# Fitting a minibinder to a Sessilibacter redox enzyme family protein

The binder covered a mostly helical surface, with adjoining loops, on an iron-containing redox enzyme family protein from Sessilibacter corallicola. That surface mixed hydrophobic side chains with polar and charged ones, and the 69-residue minibinder met it mainly with two helices.

Target sequence: MAETAFIDELNVLVKNRWESIYKGAFFTYIGENQMDKDLYASFMYELYHYTRHNSINQAVAANATSPEDRGLLKFAYKHALEELGHENMVLADLKRVGVDPDVVVESLPLPPTNALTAFIYQTALNQGAKARLGYSFWAEDCYGYIDGLLTKIRTDLQLVDKDMSFFVAHSTIDEKHSEEVEEAIAGFVHTKEEMQAVAQVADTTLYLTGKLLDESLSRYLSGWSPKYLSSVDKAA

Starting binder: SSSDDDKEILEMILSRMLSRYDLRDPDNLELVEQVIEVFEAAVDANPSYSDDLKEVIERFKEEVRERSR

Computed backbone of the complex, before any changes:
Amino acid sequence: MAETAFIDELNVLVKNRWESIYKGAFFTYIGENQMDKDLYASFMYELYHYTRHNSINQAVAANATSPEDRGLLKFAYKHALEELGHENMVLADLKRVGVDPDVVVESLPLPPTNALTAFIYQTALNQGAKARLGYSFWAEDCYGYIDGLLTKIRTDLQLVDKDMSFFVAHSTIDEKHSEEVEEAIAGFVHTKEEMQAVAQVADTTLYLTGKLLDESLSRYLSGWSPKYLSSVDKAA
Amino acid sequence: SSSDDDKEILEMILSRMLSRYDLRDPDNLELVEQVIEVFEAAVDANPSYSDDLKEVIERFKEEVRERSR
Repeated sequence: MAETAFIDELNVLVKNRWESIYKGAFFTYIGENQMDKDLYASFMYELYHYTRHNSINQAVAANATSPEDRGLLKFAYKHALEELGHENMVLADLKRVGVDPDVVVESLPLPPTNALTAFIYQTALNQGAKARLGYSFWAEDCYGYIDGLLTKIRTDLQLVDKDMSFFVAHSTIDEKHSEEVEEAIAGFVHTKEEMQAVAQVADTTLYLTGKLLDESLSRYLSGWSPKYLSSVDKAA
Repeated sequence: SSSDDDKEILEMILSRMLSRYDLRDPDNLELVEQVIEVFEAAVDANPSYSDDLKEVIERFKEEVRERSR
């Protein structure tokens, strides 16, 4: 009853935040314009930069969690492993459109991407795995919210599933993980303070994800392009 | 490079877990062993993971046995 009511509250909060994100610069632009490879690369750089932390920050959260919460600890370590290397799919997808993945690895994240990463690490360090469930709640269940973006990527860049391995893998894995996140919330998030922390983390991390998309558009519109592989580099 | 990064991250995760728990406590040992079994199954089932990750897990299983004495 109370757990079902809180999950419903989180669903409304996430839906409302996505509605705000859709009205932002990034989604407005792609609704009115074709996406080219440079814009795709701009936001995919940032996707790499925040997802490369997900295994580590989940393990940090587990390490900061009370040893009495054994089921939550098992959840957190399991998810840390299952996120391992997912950022490599982002690099592979960028290489598929001709972007040099070494330059992506060496690049610096945009300010909202840095803020998102910093917020998730301080959440992990100071509040542990319970509060971090707020990040996992929307991140493991975002497929329905980004379906329009994926359609634009497929149609505007003429990409197929093998070119979009990050998103395809996540559409399959995220259903199972989303169920496990909801079970963990129901099983381990009980007090008003814990619920408020989870909700605040969900809202803040999703807000910052919207801001990094908007900033990636601003970078693109200022004339930015990624470094593309030469013909010699691609053959190698 | 990315395979080396995955190995380093897994080593860090396992090391942090092992340093957190007193493995002479049977409840902690059970928890840690169950987590390592989940890691082992996930690596075995996923062809994108390297044999280096399997070696890391085997090394950490031996470390668990040593610390539980």

All structures and outcomes here came from computer predictions, and none was measured. Each candidate was built on, and compared with, the best design so far. Mutations always refer to the binder.

## Arginine 20 to lysine

Changing arginine 20 to lysine left the prediction about level. In the first helix, Arg20 had hydrogen-bonded to the backbone of target Asn63 and Thr65. Lysine preserved the positive charge, but this candidate's placement was uncertain, and it was not kept.

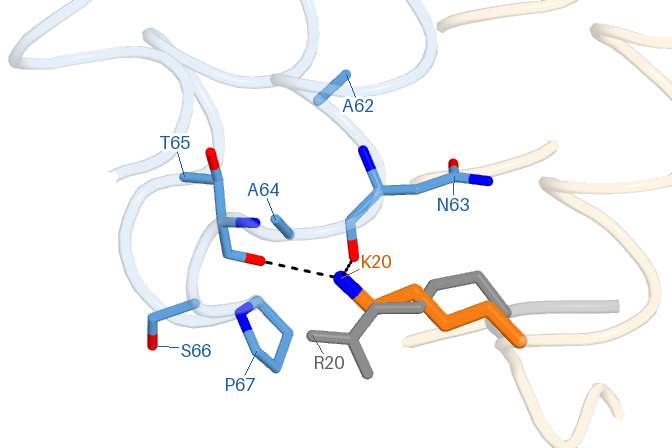
Arginine 20 (old, gray) to lysine (new, orange), with target residues including Asn63 and Thr65 in blue. Each close-up shows one of several predicted models, with close polar atoms joined by dashes; only those that persist from model to model count as bonds in the text.

## Leucine 10 to lysine

Leucine 10 to lysine came out behind in the prediction. This first-helix leucine had only grazed target Leu81 and Leu84. A charge may be unwelcome beside them, though the candidate could not be placed reliably.

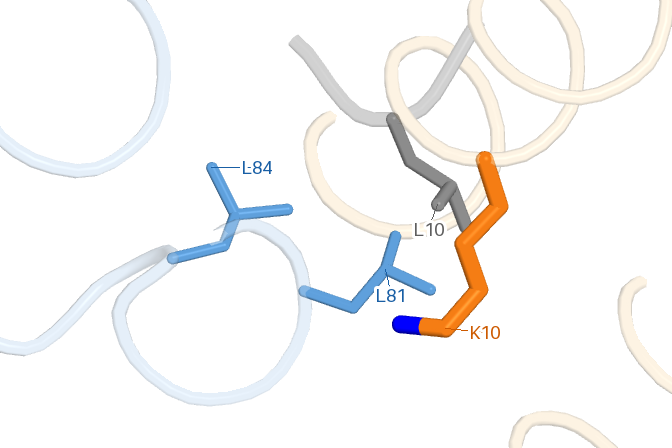
Leucine 10 to lysine, with target Leu81 and Leu84.

## Arginine 20 to leucine

With arginine 20 changed to leucine, the design fell behind. No dependable binding arrangement emerged, but a leucine side chain cannot donate the hydrogen bonds that arginine made to the target backbone.

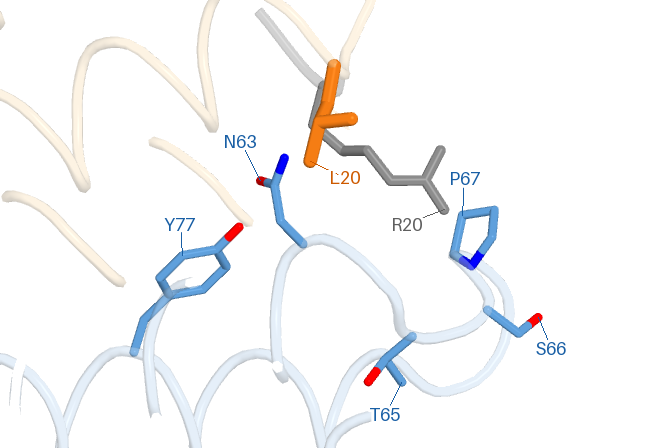
Arginine 20 to leucine, overlaid on the earlier pose, with target Asn63 and Thr65.

## Tyrosine 21 to valine

Tyrosine 21 to valine also finished behind. From its loop, Tyr21 had rested against target Leu73. Valine may have been too short to replace it, although the new contacts were uncertain.

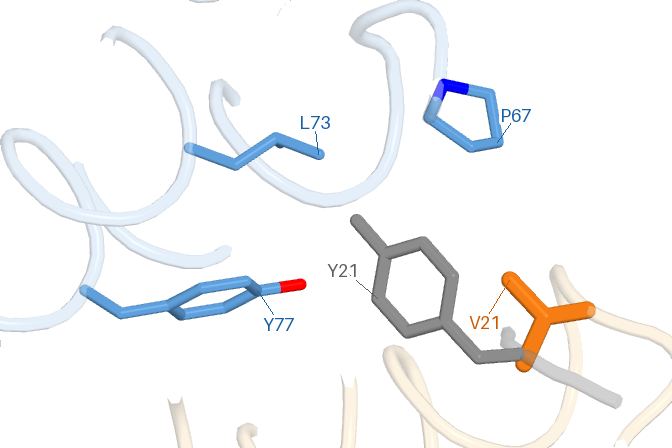
Tyrosine 21 to valine, with target Pro67, Leu73 and Tyr77.

## Arginines 16 and 20 to threonine

Changing both arginine 16 and arginine 20 to threonine put the candidate behind. Arg16 had only brushed target Val60 and Asn63, so losing Arg20's hydrogen bonds seemed the likelier cause. The placement was unreliable, however, and the two effects could not be separated.

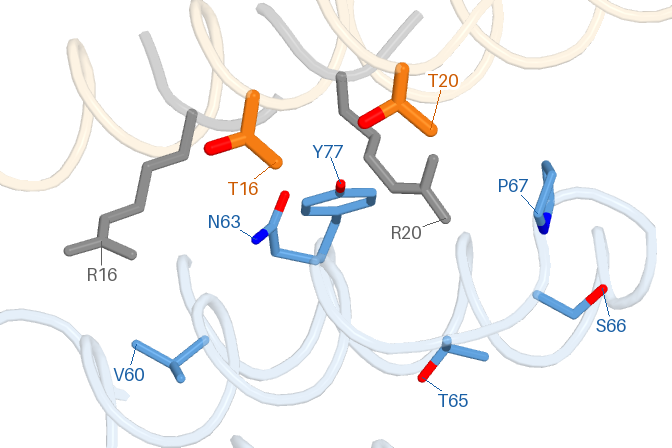
Arginines 16 and 20 to threonine, with target Val60, Asn63 and Thr65.

## Isoleucine 13 to valine

Isoleucine 13 to valine came out behind. Ile13, in the first helix, had sat against target Ala59. Removing a carbon perhaps loosened that fit, but the model settled on no clear arrangement.

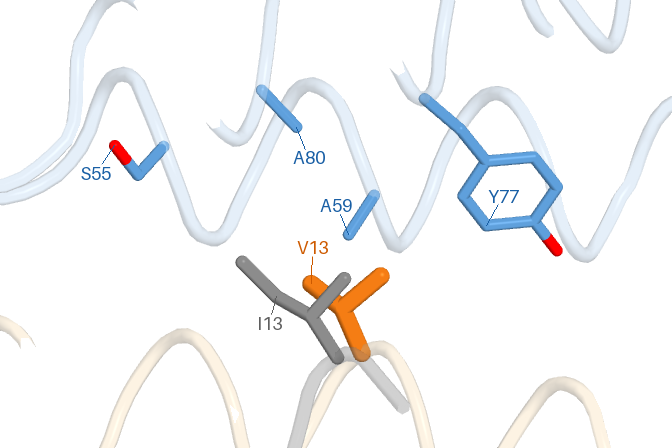
Isoleucine 13 to valine, overlaid on the earlier pose, with target Ala59 and Ala80.

## Arginine 16 to glutamine, tyrosine 49 to arginine

Arginine 16 to glutamine with tyrosine 49 to arginine made little difference. Gln16 stayed at the fringe of the interface. Loop residue Tyr49 had hydrogen-bonded to the backbone of target Leu81 and Leu84, and arginine retained the bond to Leu84. Neither mutation was kept.

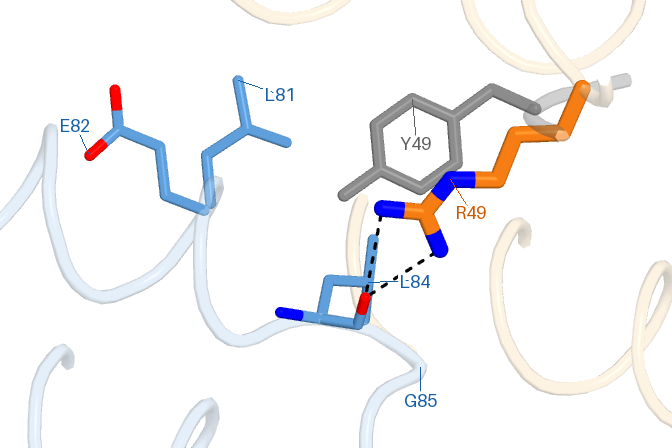
Tyrosine 49 to arginine, with target Leu81 and Leu84.

## Alanine 42 to valine

Alanine 42 to valine came out ahead in the prediction and became the best design so far. In the second helix, alanine had touched target Leu81, whereas valine also reached Glu82, probably filling spare room. Elsewhere, binder Glu30 gained a salt bridge to target Arg70 and binder Ile13 met target Tyr77, while binder Asp6 lost its hydrogen bond to target Asn88.

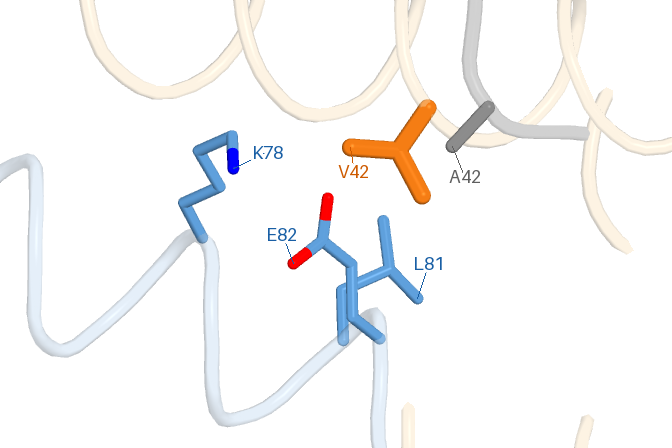
Alanine 42 to valine, with target Lys78, Leu81 and Glu82.

## Leucine 10 to phenylalanine, arginine 16 to lysine

Leucine 10 to phenylalanine with arginine 16 to lysine landed far behind. Both original residues had made only glancing contact with the target, and the candidate had no trustworthy placement, so the contacts did not explain the drop.

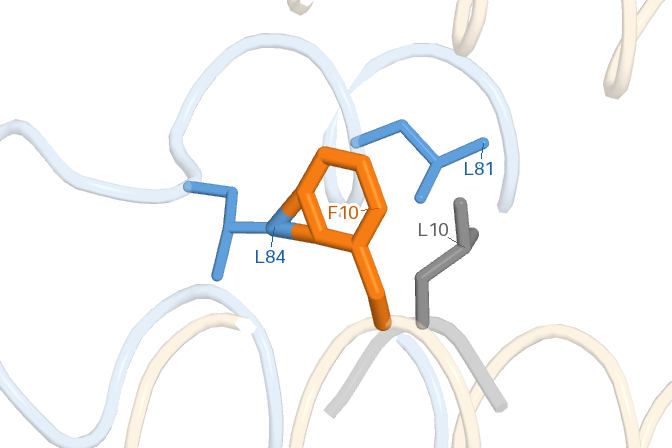
Leucine 10 to phenylalanine, with target Leu81 and Leu84.

## Arginine 20 to methionine

The prediction put arginine 20 to methionine behind. Methionine still lay against target Asn63 but lost both backbone hydrogen bonds, suggesting that length without a donor was insufficient. Other contacts shifted too, including loss of the salt bridge to target Arg70.

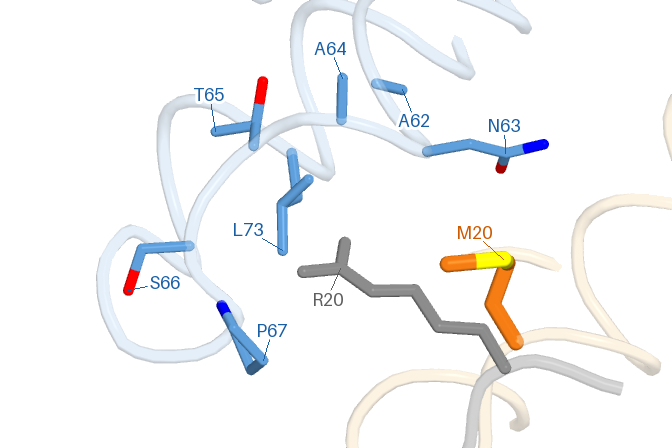
Arginine 20 to methionine, with target Asn63 and Thr65.

## Isoleucine 13 to methionine, arginine 20 to lysine

Isoleucine 13 to methionine with arginine 20 to lysine came out far ahead, and both were carried forward. Met13 kept the contact with target Ala59 and exchanged Tyr77 for Ala80, while Lys20 preserved arginine's backbone hydrogen bonds. Binder Tyr21 and Leu31 also gained contact with target Pro67.

Lysine alone had been neutral earlier, which hinted that flexible methionine suited the space by the two alanines. Methionine was never tried alone, though, so the gain belonged to the pair.

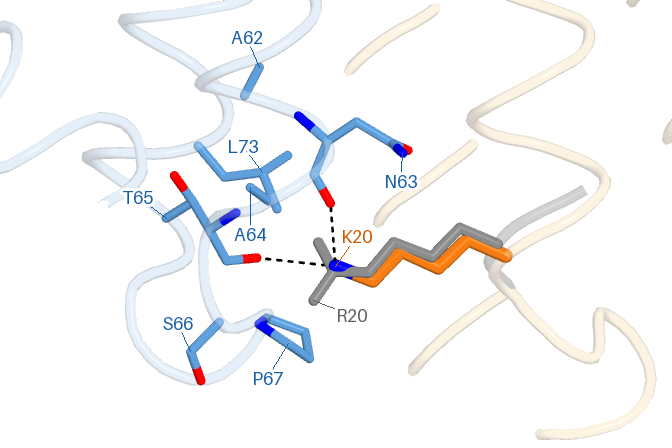
Arginine 20 to lysine, with target Asn63, Thr65 and Pro67.

## Leucine 10 to valine, valine 42 to proline

Combining leucine 10 to valine with valine 42 to proline left the design far behind, with no reliable placement. Proline may have disrupted the helix where Val42 met target Leu81 and Glu82, but shortening Leu10 could also have contributed.

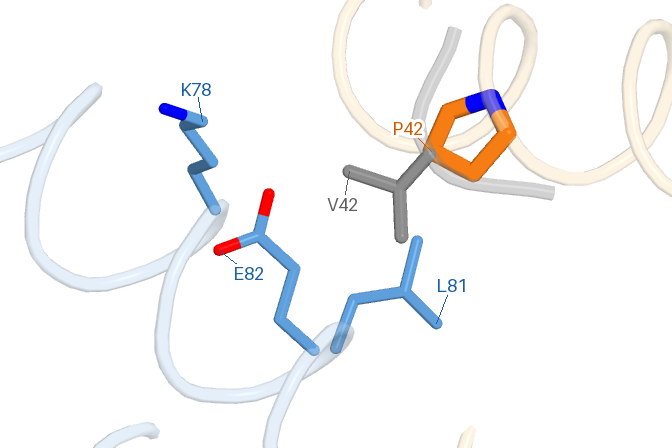
Valine 42 to proline, with target Leu81 and Glu82.

## Lysine 20 to tyrosine

Lysine 20 to tyrosine fell far behind. The new contacts were uncertain, but a rigid, uncharged ring was probably a poor substitute for a flexible amine reaching the backbone of target Asn63 and Thr65.

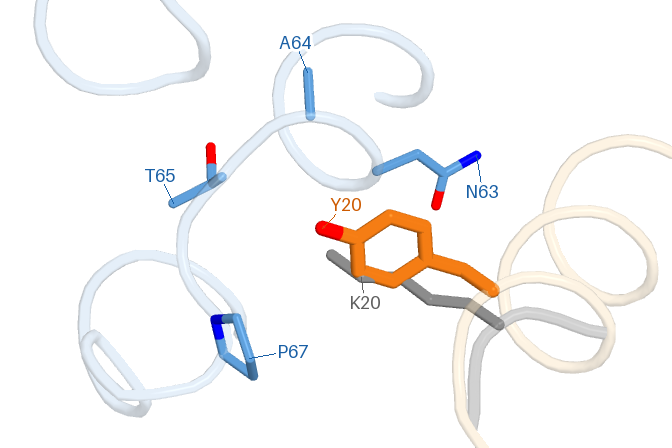
Lysine 20 to tyrosine, with target Asn63 and Thr65.

## Tyrosine 49 to phenylalanine

Tyrosine 49 to phenylalanine moved ahead and became the best design so far. Tyrosine had by now been hydrogen-bonding to the backbone of target Leu81 and Glu82. Without the hydroxyl, the ring nestled against Leu81 and Leu84, apparently a better use of this hydrophobic patch.

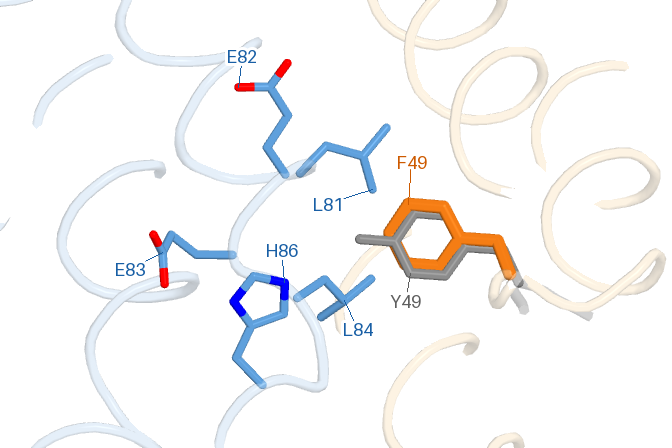
Tyrosine 49 to phenylalanine, with target Leu81, Glu82 and Leu84.

## Methionine 17 and tyrosine 21 to phenylalanine

Changing methionine 17 and tyrosine 21 to phenylalanine came out far behind. Position 17 still touched target Tyr77, and position 21 still touched Pro67. However, binder Met12 lost target Ile56 and binder Leu31 lost target Leu73, so the helices may have seated less well.

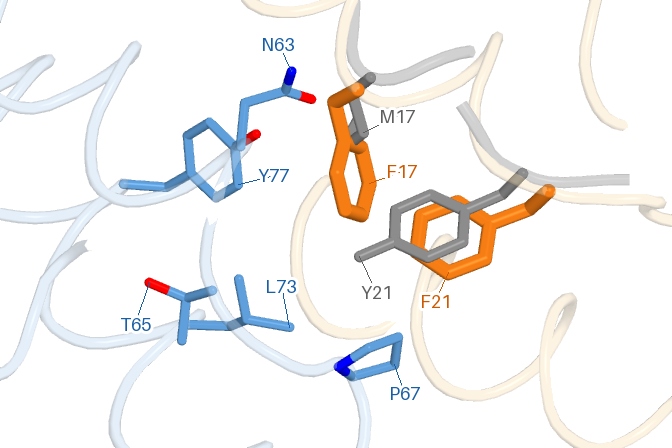
Methionine 17 and tyrosine 21 to phenylalanine, with target Pro67, Leu73 and Tyr77.

## Asparagine 28 to aspartate, glutamine 34 to glutamate

Asparagine 28 to aspartate with glutamine 34 to glutamate, both in the second helix, came out about even and was not kept. Position 28 had no stable target contact either way. Glu34 added salt bridges to target Arg70 and Lys74, perhaps offset by binder Asp27 losing its backbone hydrogen bond to Arg70.

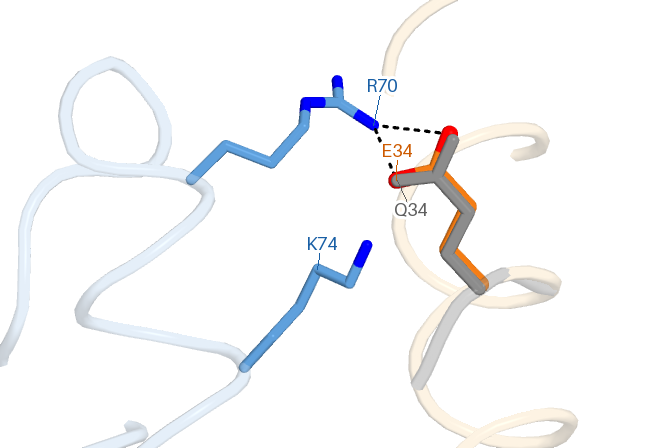
Glutamine 34 to glutamate, with target Arg70 and Lys74.

## Tyrosine 21 to phenylalanine, asparagine 28 to aspartate

Tyrosine 21 to phenylalanine with asparagine 28 to aspartate ended far behind. Asp28 formed a salt bridge to target Arg70, but the ring at 21 shifted from target Pro67 to Leu73, and binder Leu31 lost both of those contacts. Phe21 had now appeared in two large setbacks, making it the likelier cause, though it was never isolated.

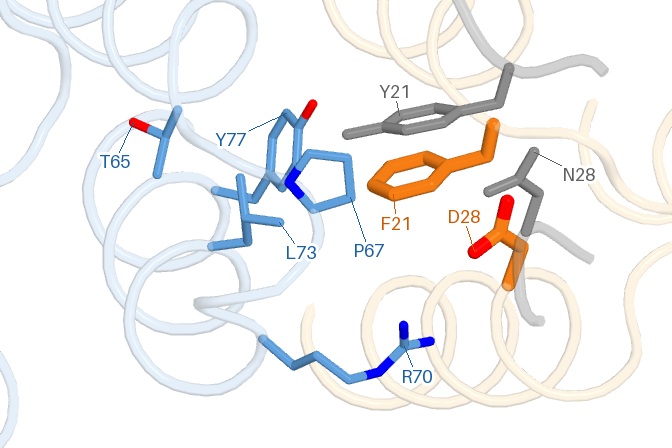
Tyrosine 21 to phenylalanine and asparagine 28 to aspartate, with target Pro67, Arg70 and Leu73.

## Aspartate 27 to glycine, valine 35 to glutamine

Aspartate 27 to glycine with valine 35 to glutamine came out far behind and could not be placed with confidence. Glycine may have loosened the second helix near target Arg70, while glutamine put a polar group where valine had lain against target Tyr77. Either could have hurt.

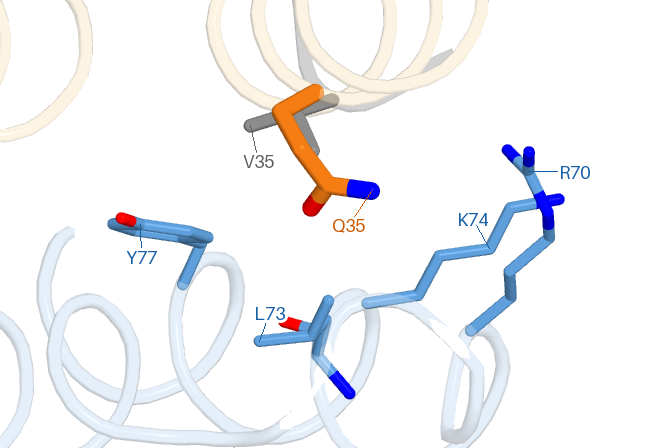
Valine 35 to glutamine, with target Lys74 and Tyr77.

## What this target wanted from a binder

The best design overall carried isoleucine 13 to methionine, arginine 20 to lysine, alanine 42 to valine and tyrosine 49 to phenylalanine. It came out far ahead of the start, with a confidently predicted interface.

Final binder: SSSDDDKEILEMMLSRMLSKYDLRDPDNLELVEQVIEVFEAVVDANPSFSDDLKEVIERFKEEVRERSR

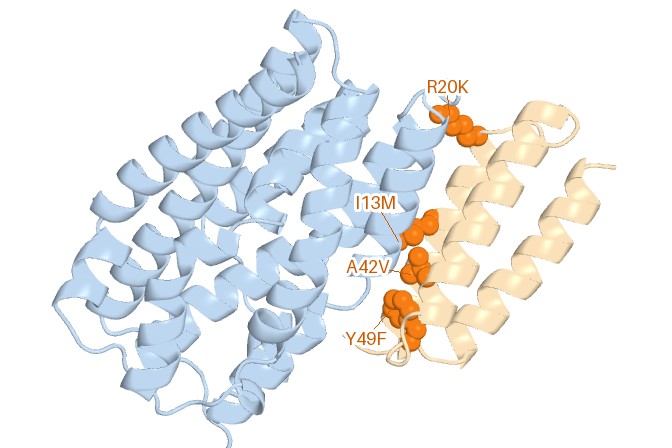
The final complex, with the target pale blue, the binder pale orange and the changed side chains as orange spheres.

The predictions favored hydrophobic binder residues along the target's helices: Met13 (gained alongside Lys20) by Ala59 and Ala80, Val42 by Leu81 and Glu82, and Phe49 by Leu81 and Leu84. Binder Met17, Val35 and Phe39 covered target Tyr77, while binder Ile9 and Met12 covered target Ile56.

At binder position 20, they favored a long, positively charged donor, lysine or arginine, for the backbone of target Asn63 and Thr65. Tyr21 and Leu10 were best left alone, since every candidate changing either fell behind.

The predictions argued against uncharged residues at 20, a shorter side chain at 13 and, less certainly, proline or glycine in the second helix. Extra salt bridges to target Arg70 and Lys74 brought no predicted gain in the combinations tried.